# A helical minibinder at a phenylalanine patch on a Like-Sm protein

A phenylalanine on one of the target's helices, met by several binder side chains at once, was the landmark of this site. The target was the Like-Sm ribonucleoprotein core from Thermoprotei, and the binder was a 72-residue miniprotein. All structures and outcomes here were computed rather than measured.

Target: MSIATEPARRFTAKLNSLIDHVVIVTTSDGKTYTGKLTGFDPSTLSVVIEEAKDSSGNQWPIIIISGSRLAEIKVGESEVFNAKEFMEFLLRFGNIDRSQVKVYEDANVVEVSRTIRVSKNGVEGSGPLAQKVNTLFREYLRTKGVVIS

Starting binder: DEDILRELFDAYFAWLSGGISDREFARAFRRAKRFVREQERSGGFSPRFMRFLRRLMRNMERDLEEAERARQ

That phenylalanine was the target's Phe93, approached by the binder's first and third helices. Each mutant was made from the working design, the best so far, and compared with it. Every swap was in the binder.

## 1. Isoleucine in place of Leu56

The predicted verdict on this swap was strongly destabilizing for binding. Leu56, on the third helix, had rested against target Phe93, and the mutant found no reliable binding position. Both side chains are hydrophobic and equal in size, so shape probably mattered.

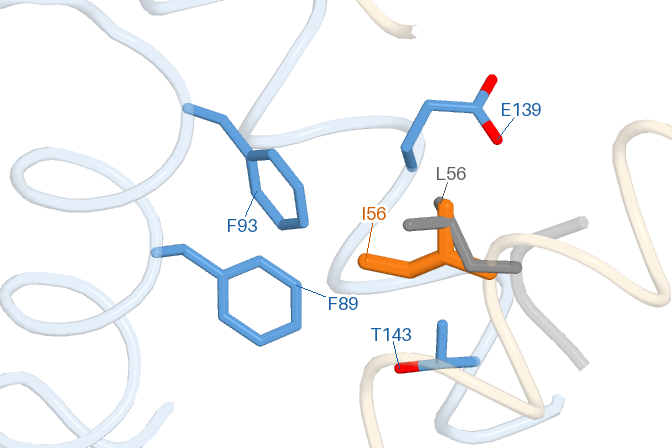
Isoleucine in place of Leu56 near target Phe89, Phe93, Glu139 and Thr143, with the old side chain gray, the new one orange and target residues blue. Each close-up shows one of several predicted models, with close polar atoms joined by dashes; the description keeps to bonds found in a majority of the models.

## 2. Arginine in place of Tyr12

The model said this first-helix swap left the interface about as strong. Tyrosine had hydrogen-bonded to target Glu139. Arginine formed a salt bridge there but also approached target Arg142, so attraction and repulsion may have cancelled. Tyr12 stayed.

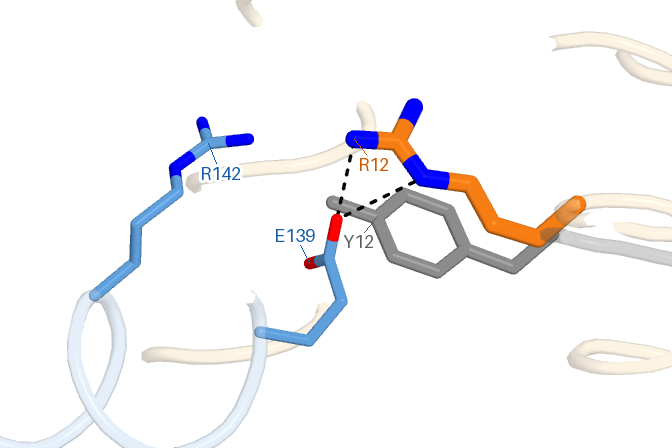
Arginine in place of Tyr12, with target Glu139 and Arg142.

## 3. Methionine in place of Phe9, valine in place of Phe52, phenylalanine in place of Met57

The predicted interaction benefited, and this mutant became the working design. The binder shifted. Met9 kept target Phe93 and Leu136, gave up Thr135 and Glu139, and reached Phe89. Val52 kept target Phe89 and Thr143, trading Tyr140 and Lys144 for Glu85. Position 57 made no lasting contact either way. Smaller side chains may have let the helices settle differently, though no single swap could be credited.

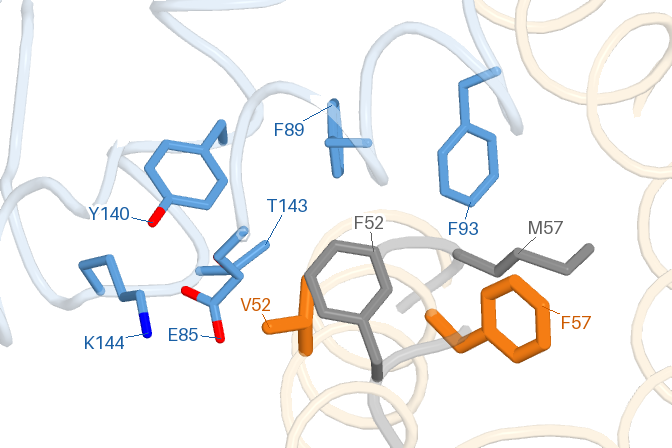
Valine in place of Phe52 and phenylalanine in place of Met57, with target Glu85, Phe89, Phe93, Tyr140, Thr143 and Lys144.

## 4. Methionine in place of Phe49

With this swap, predicted binding came out far weaker than for the working design. Phe49, on the third helix, had covered target Glu88, Phe89, Arg92 and Phe93. The mutant could not be placed with confidence, suggesting that a flexible chain could not replace the broad ring.

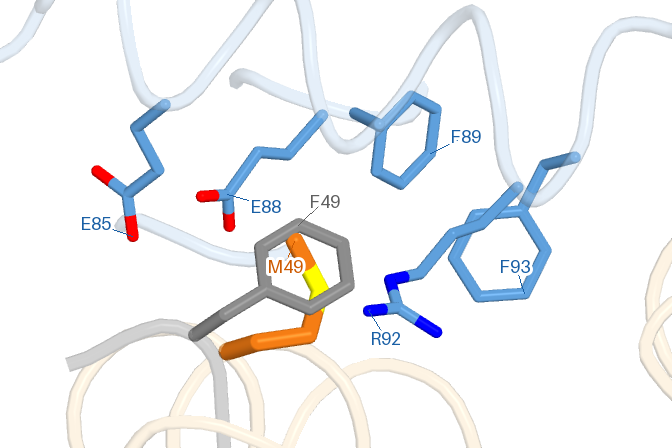
Methionine in place of Phe49, with target Glu85, Glu88, Phe89, Arg92 and Phe93.

## 5. Threonine in place of Glu2, lysine in place of Arg6

The computed verdict was severely destabilizing. On the first helix, Glu2 had only grazed target Arg92, while Arg6 lay against Asn95 in a target loop. No dependable arrangement emerged, and those modest contacts did not explain so large a loss.

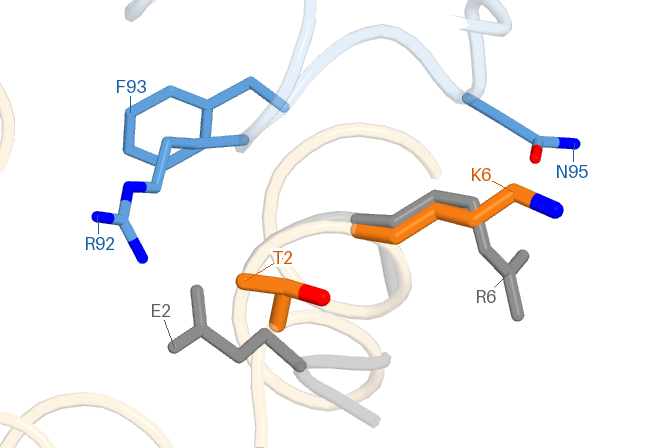
Lysine in place of Arg6 and threonine in place of Glu2, laid onto the earlier pose, with target Arg92, Phe93 and Asn95.

## 6. Lysine in place of Phe13, glutamate in place of Phe45, aspartate in place of Phe49

According to the model, these swaps greatly weakened the interface, leaving no credible complex. Phe13 had touched target Thr135, Leu136 and Glu139, the loop residue Phe45 had met target Arg92, and Phe49 had covered the aromatic patch. Charged groups are costly to bury, which probably contributed.

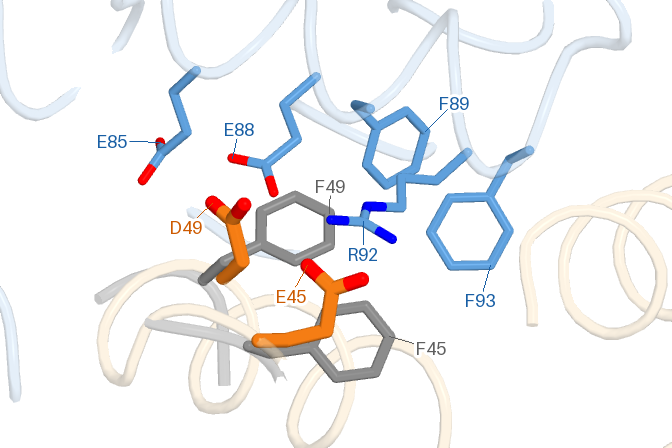
Aspartate in place of Phe49 and glutamate in place of Phe45, with target Glu85, Glu88, Phe89, Arg92 and Phe93, after laying the mutant onto the earlier pose.

## 7. Alanine in place of Arg55

The modelled interaction benefited, and the swap was carried forward. Arg55, on the third helix, had touched target Thr143 while holding its charge near Lys144. Alanine kept the contact without the charge. Relief of repulsion was a plausible cause, although the binder's Arg48 now approached that same lysine.

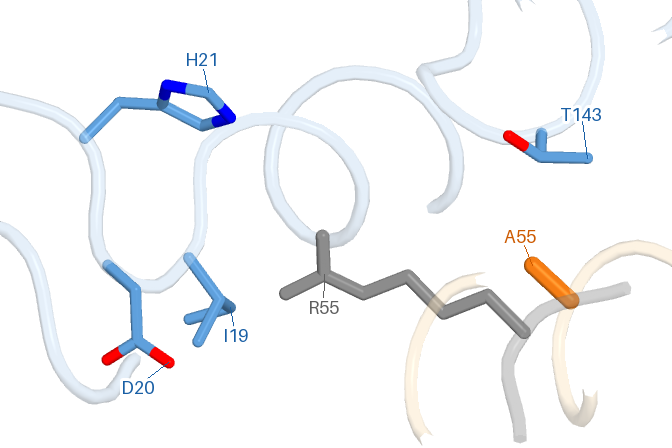
Alanine in place of Arg55, with target Ile19, Asp20, His21 and Thr143.

## 8. Tryptophan in place of Arg48, isoleucine in place of Val52

Binding was predicted to be weaker with this pair, which was dropped. Trp48 lay against target Glu85 and Glu88, where arginine had formed a salt bridge to Glu85. Ile52 traded target Glu85 for Phe93. The binder shifted, and its Leu5 and Phe45 left target Arg92, perhaps displaced by the added bulk.

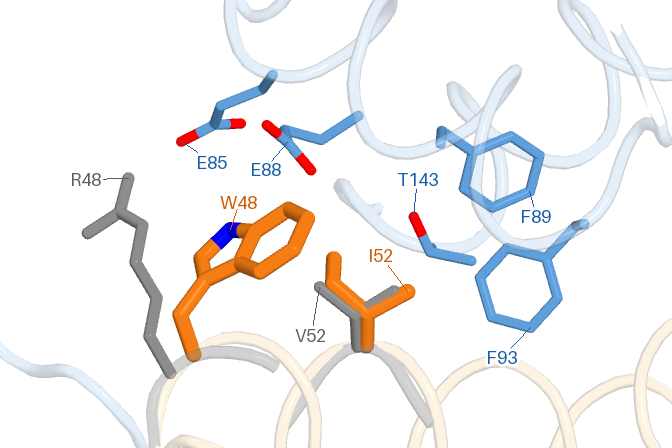
Isoleucine in place of Val52 and tryptophan in place of Arg48, with target Glu85, Glu88, Phe89, Phe93 and Thr143, the old binder laid onto the new pose.

## 9. Serine in place of Arg48

This swap was judged stabilizing for predicted binding and joined the working design. Serine hardly reached target Glu85, so the salt bridge went, but so did the charge beside target Lys144. The binder's Phe49 also regained target Phe93. A small, neutral residue apparently suited this spot on the third helix.

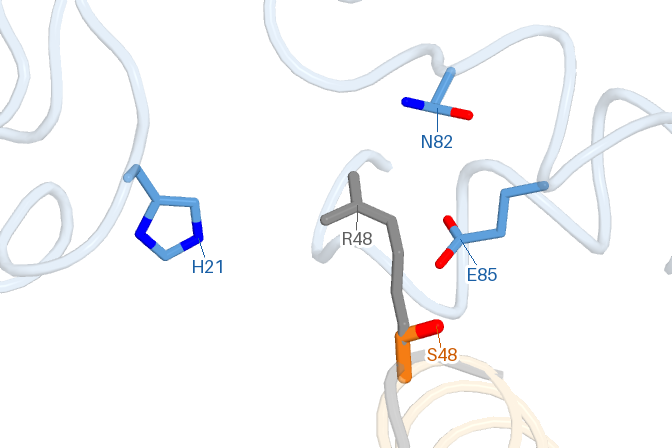
Serine in place of Arg48, with target His21, Asn82 and Glu85.

## 10. Leucine in place of Met9

The model said leucine weakened the interface sharply. It kept target Phe93 and Leu136 but missed Phe89, and the binder's Tyr12, Phe13 and Phe49 also lost contacts. Methionine's longer, unbranched chain probably fitted better among these hydrophobic residues.

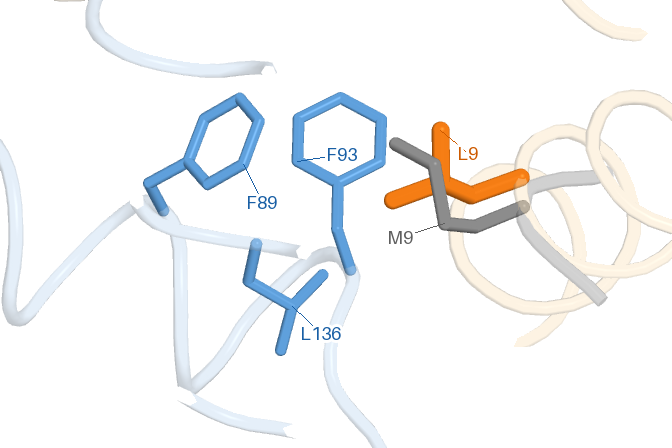
Leucine in place of Met9, with target Phe89, Phe93 and Leu136.

## 11. Glutamate in place of Asn59

The predicted interaction suffered badly. Asn59, on the third helix, had lain against target Arg142 and hydrogen-bonded to its backbone. Glutamate made a salt bridge instead, while the binder's Tyr12 and Phe49 lost contacts. Unlike the amide, a carboxylate cannot donate a hydrogen bond, and the ion pair seemed a poor substitute.

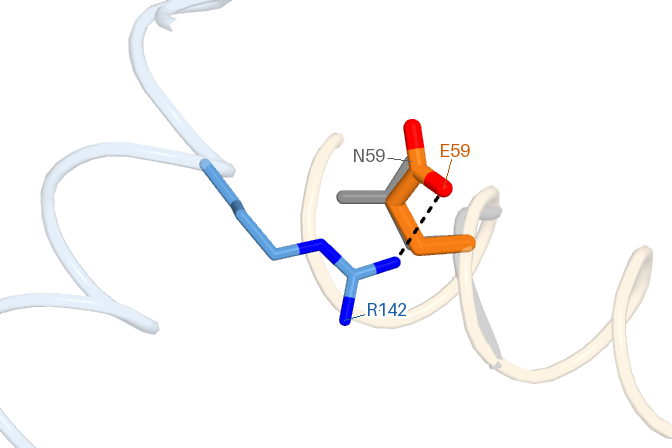
Glutamate in place of Asn59, with target Arg142, the old binder laid onto the new pose.

## 12. Lysine in place of Met9, tryptophan in place of Phe49, methionine in place of Leu56

With these swaps, computed binding came out much weaker. Lys9 lost target Phe89 and Leu136 and brought its charge near Lys132. Trp49 lost target Phe93, and Met56 lost target Thr143. Thinner hydrophobic packing and repulsion probably both counted, in unknown shares.

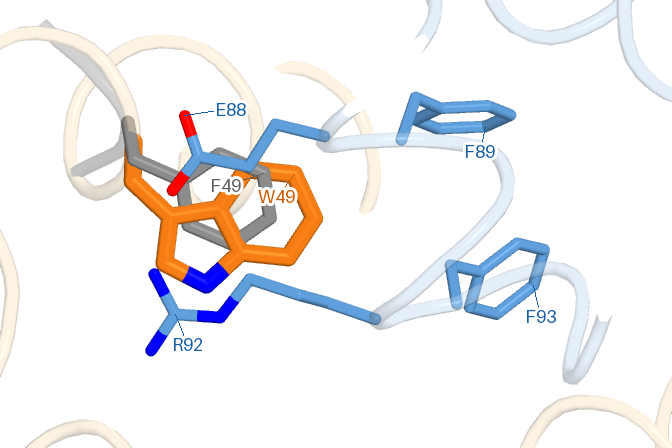
Tryptophan in place of Phe49, with target Glu88, Phe89, Arg92 and Phe93, the old binder laid onto the new pose.

## 13. Glutamate in place of Leu5, leucine in place of Phe45, valine in place of Ala55

The prediction was heavily destabilizing, with no trustworthy placement. Leu5 had touched target Arg92 and Phe93, Phe45 had met target Arg92, and Ala55 had met target Thr143. A charge against the aromatic ring was one possible cause, but the swaps were not separated.

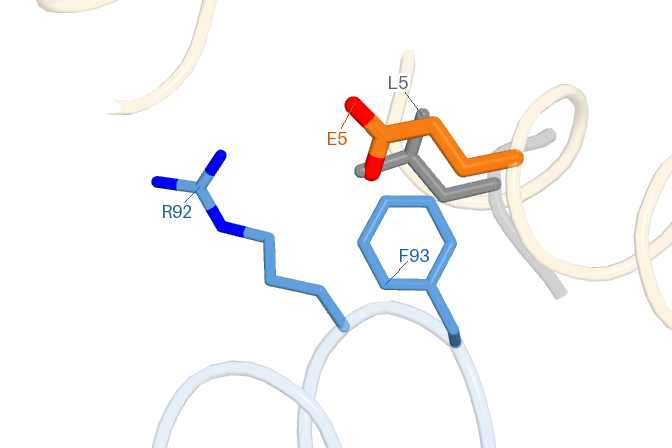
Glutamate in place of Leu5, with target Arg92 and Phe93.

## 14. Tyrosine in place of Leu56

In the model, tyrosine weakened the interface drastically and left the binder's position uncertain. Leucine had by now nestled among target Phe89, Phe93 and Thr143. Together with the isoleucine result, this suggested a space closely matched to leucine's shape.

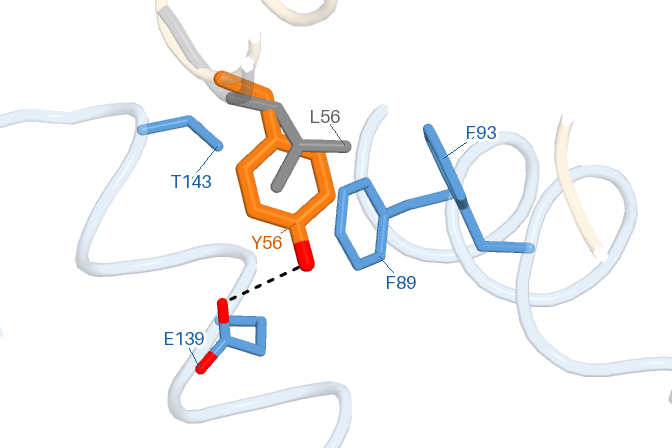
Tyrosine in place of Leu56, with target Phe89, Phe93, Glu139 and Thr143.

## 15. Isoleucine in place of Phe13, lysine in place of Leu16, isoleucine in place of Val52

The predicted interaction was essentially unaffected, and the working design stood. Ile13 kept target Thr135 but lost Leu136 and Glu139. Lys16, where leucine had made no regular contact, formed a salt bridge with target Glu139 near the like charge of Arg142. Ile52 kept valine's partners. Gains and losses may have balanced.

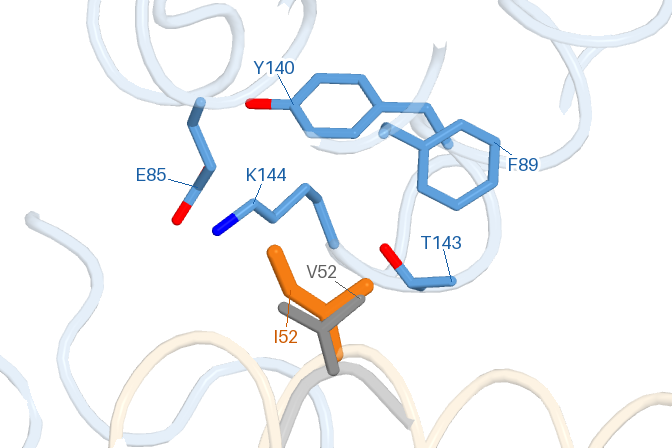
Isoleucine in place of Val52, with target Glu85, Phe89, Tyr140, Thr143 and Lys144, the old binder laid onto the new pose.

## 16. Leucine in place of Phe29, methionine in place of Ala55

With this pair, predicted binding came out stronger, and both swaps were kept. Position 29, on the second helix, had no consistent target contact before or after. Met55 touched target Thr143 as alanine had, and the binder's Phe49 lost target Phe93. The contacts did not account for the gain.

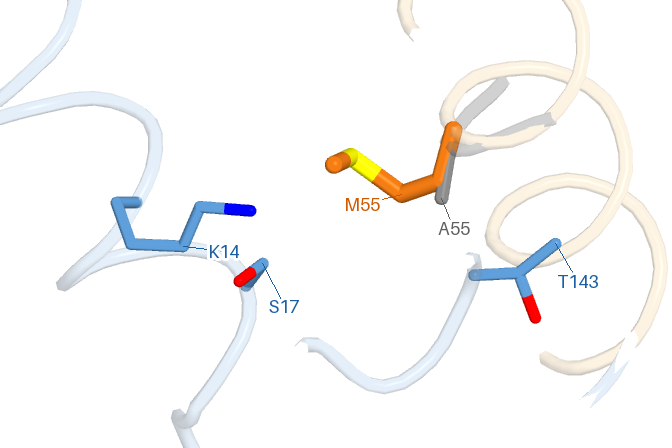
Methionine in place of Ala55, with target Lys14, Ser17 and Thr143, the old binder laid onto the new pose.

## 17. Phenylalanine in place of Met9

The modelled verdict on restoring the original residue was destabilizing. The ring kept target Phe93 and Leu136 but traded Phe89 for Glu139, and the binder's Tyr12 regained its hydrogen bond to that glutamate. This single swap supported methionine's part in the third mutant's gain, perhaps through a more adaptable fit.

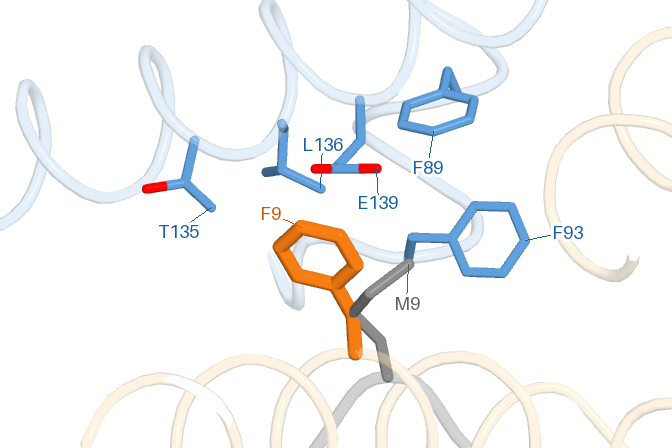
Phenylalanine in place of Met9, with target Phe89, Phe93, Thr135, Leu136 and Glu139.

## 18. Methionine in place of Phe49, glutamine in place of Asp63

The model said this pair greatly weakened the interface. Met49 touched only target Phe93, abandoning Glu88, Phe89 and Arg92. Gln63 hydrogen-bonded to target Glu139, where aspartate had formed a salt bridge with Arg142. The binder shifted, and its Leu5 and Met9 lost contacts. Losing Phe49 may have sufficed, given the fourth mutant.

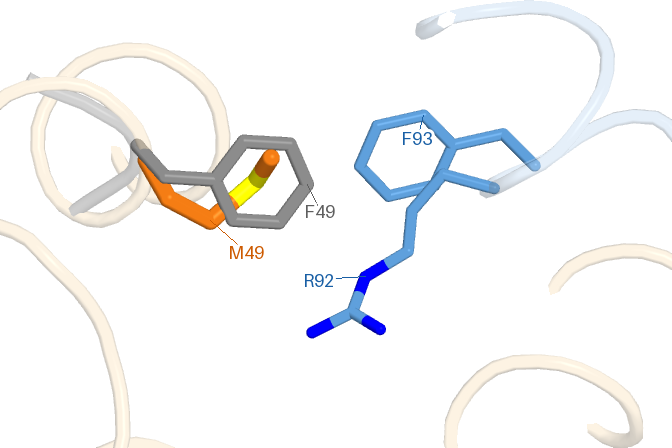
Methionine in place of Phe49, with target Arg92 and Phe93, the old binder laid onto the new pose.

## What the target wanted

The best design was the sixteenth mutant, carrying Met9, Leu29, Ser48, Val52, Met55 and Phe57. Its interface was modelled with confidence, and its predicted binding was far better than the starting binder's.

Final binder: DEDILRELMDAYFAWLSGGISDREFARALRRAKRFVREQERSGGFSPSFMRVLRMLFRNMERDLEEAERARQ

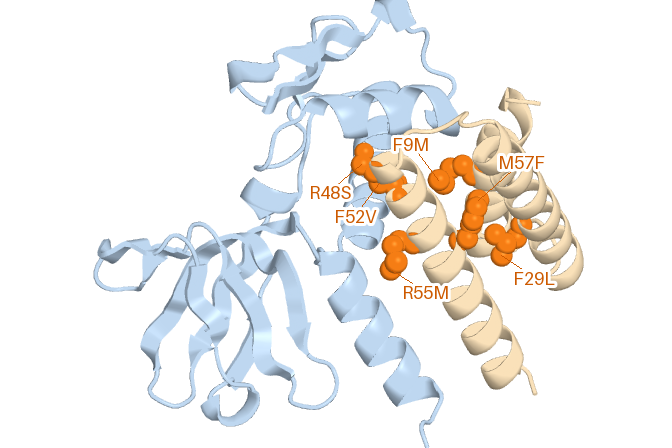
The final complex, with the target pale blue, the binder pale orange and side chains that differ from the start as orange spheres.

The predictions favored close hydrophobic packing around target Phe89 and Phe93. This came chiefly from the binder's flexible Met9, aromatic Phe49 and Leu56, supported by Leu5, Val52 and Leu53. Farther out, the binder's Phe45 lay against target Arg92, and its Phe13 against target Thr135 and Glu139.

At the rim, they favored uncharged residues over arginine at binder positions 48 and 55, near target Lys144: small serine at the first, and alanine or methionine at the second. Target Arg142 was held by the binder's Tyr12, Asn59 and Asp63, with the neutral amide at 59 much preferred to glutamate.

The predictions argued against reshaping binder positions 9, 49 and 56, even conservatively, and every mutant that put a charge against the aromatic patch fared badly. No mutant with a new salt bridge to target Glu139 or Arg142 improved predicted binding.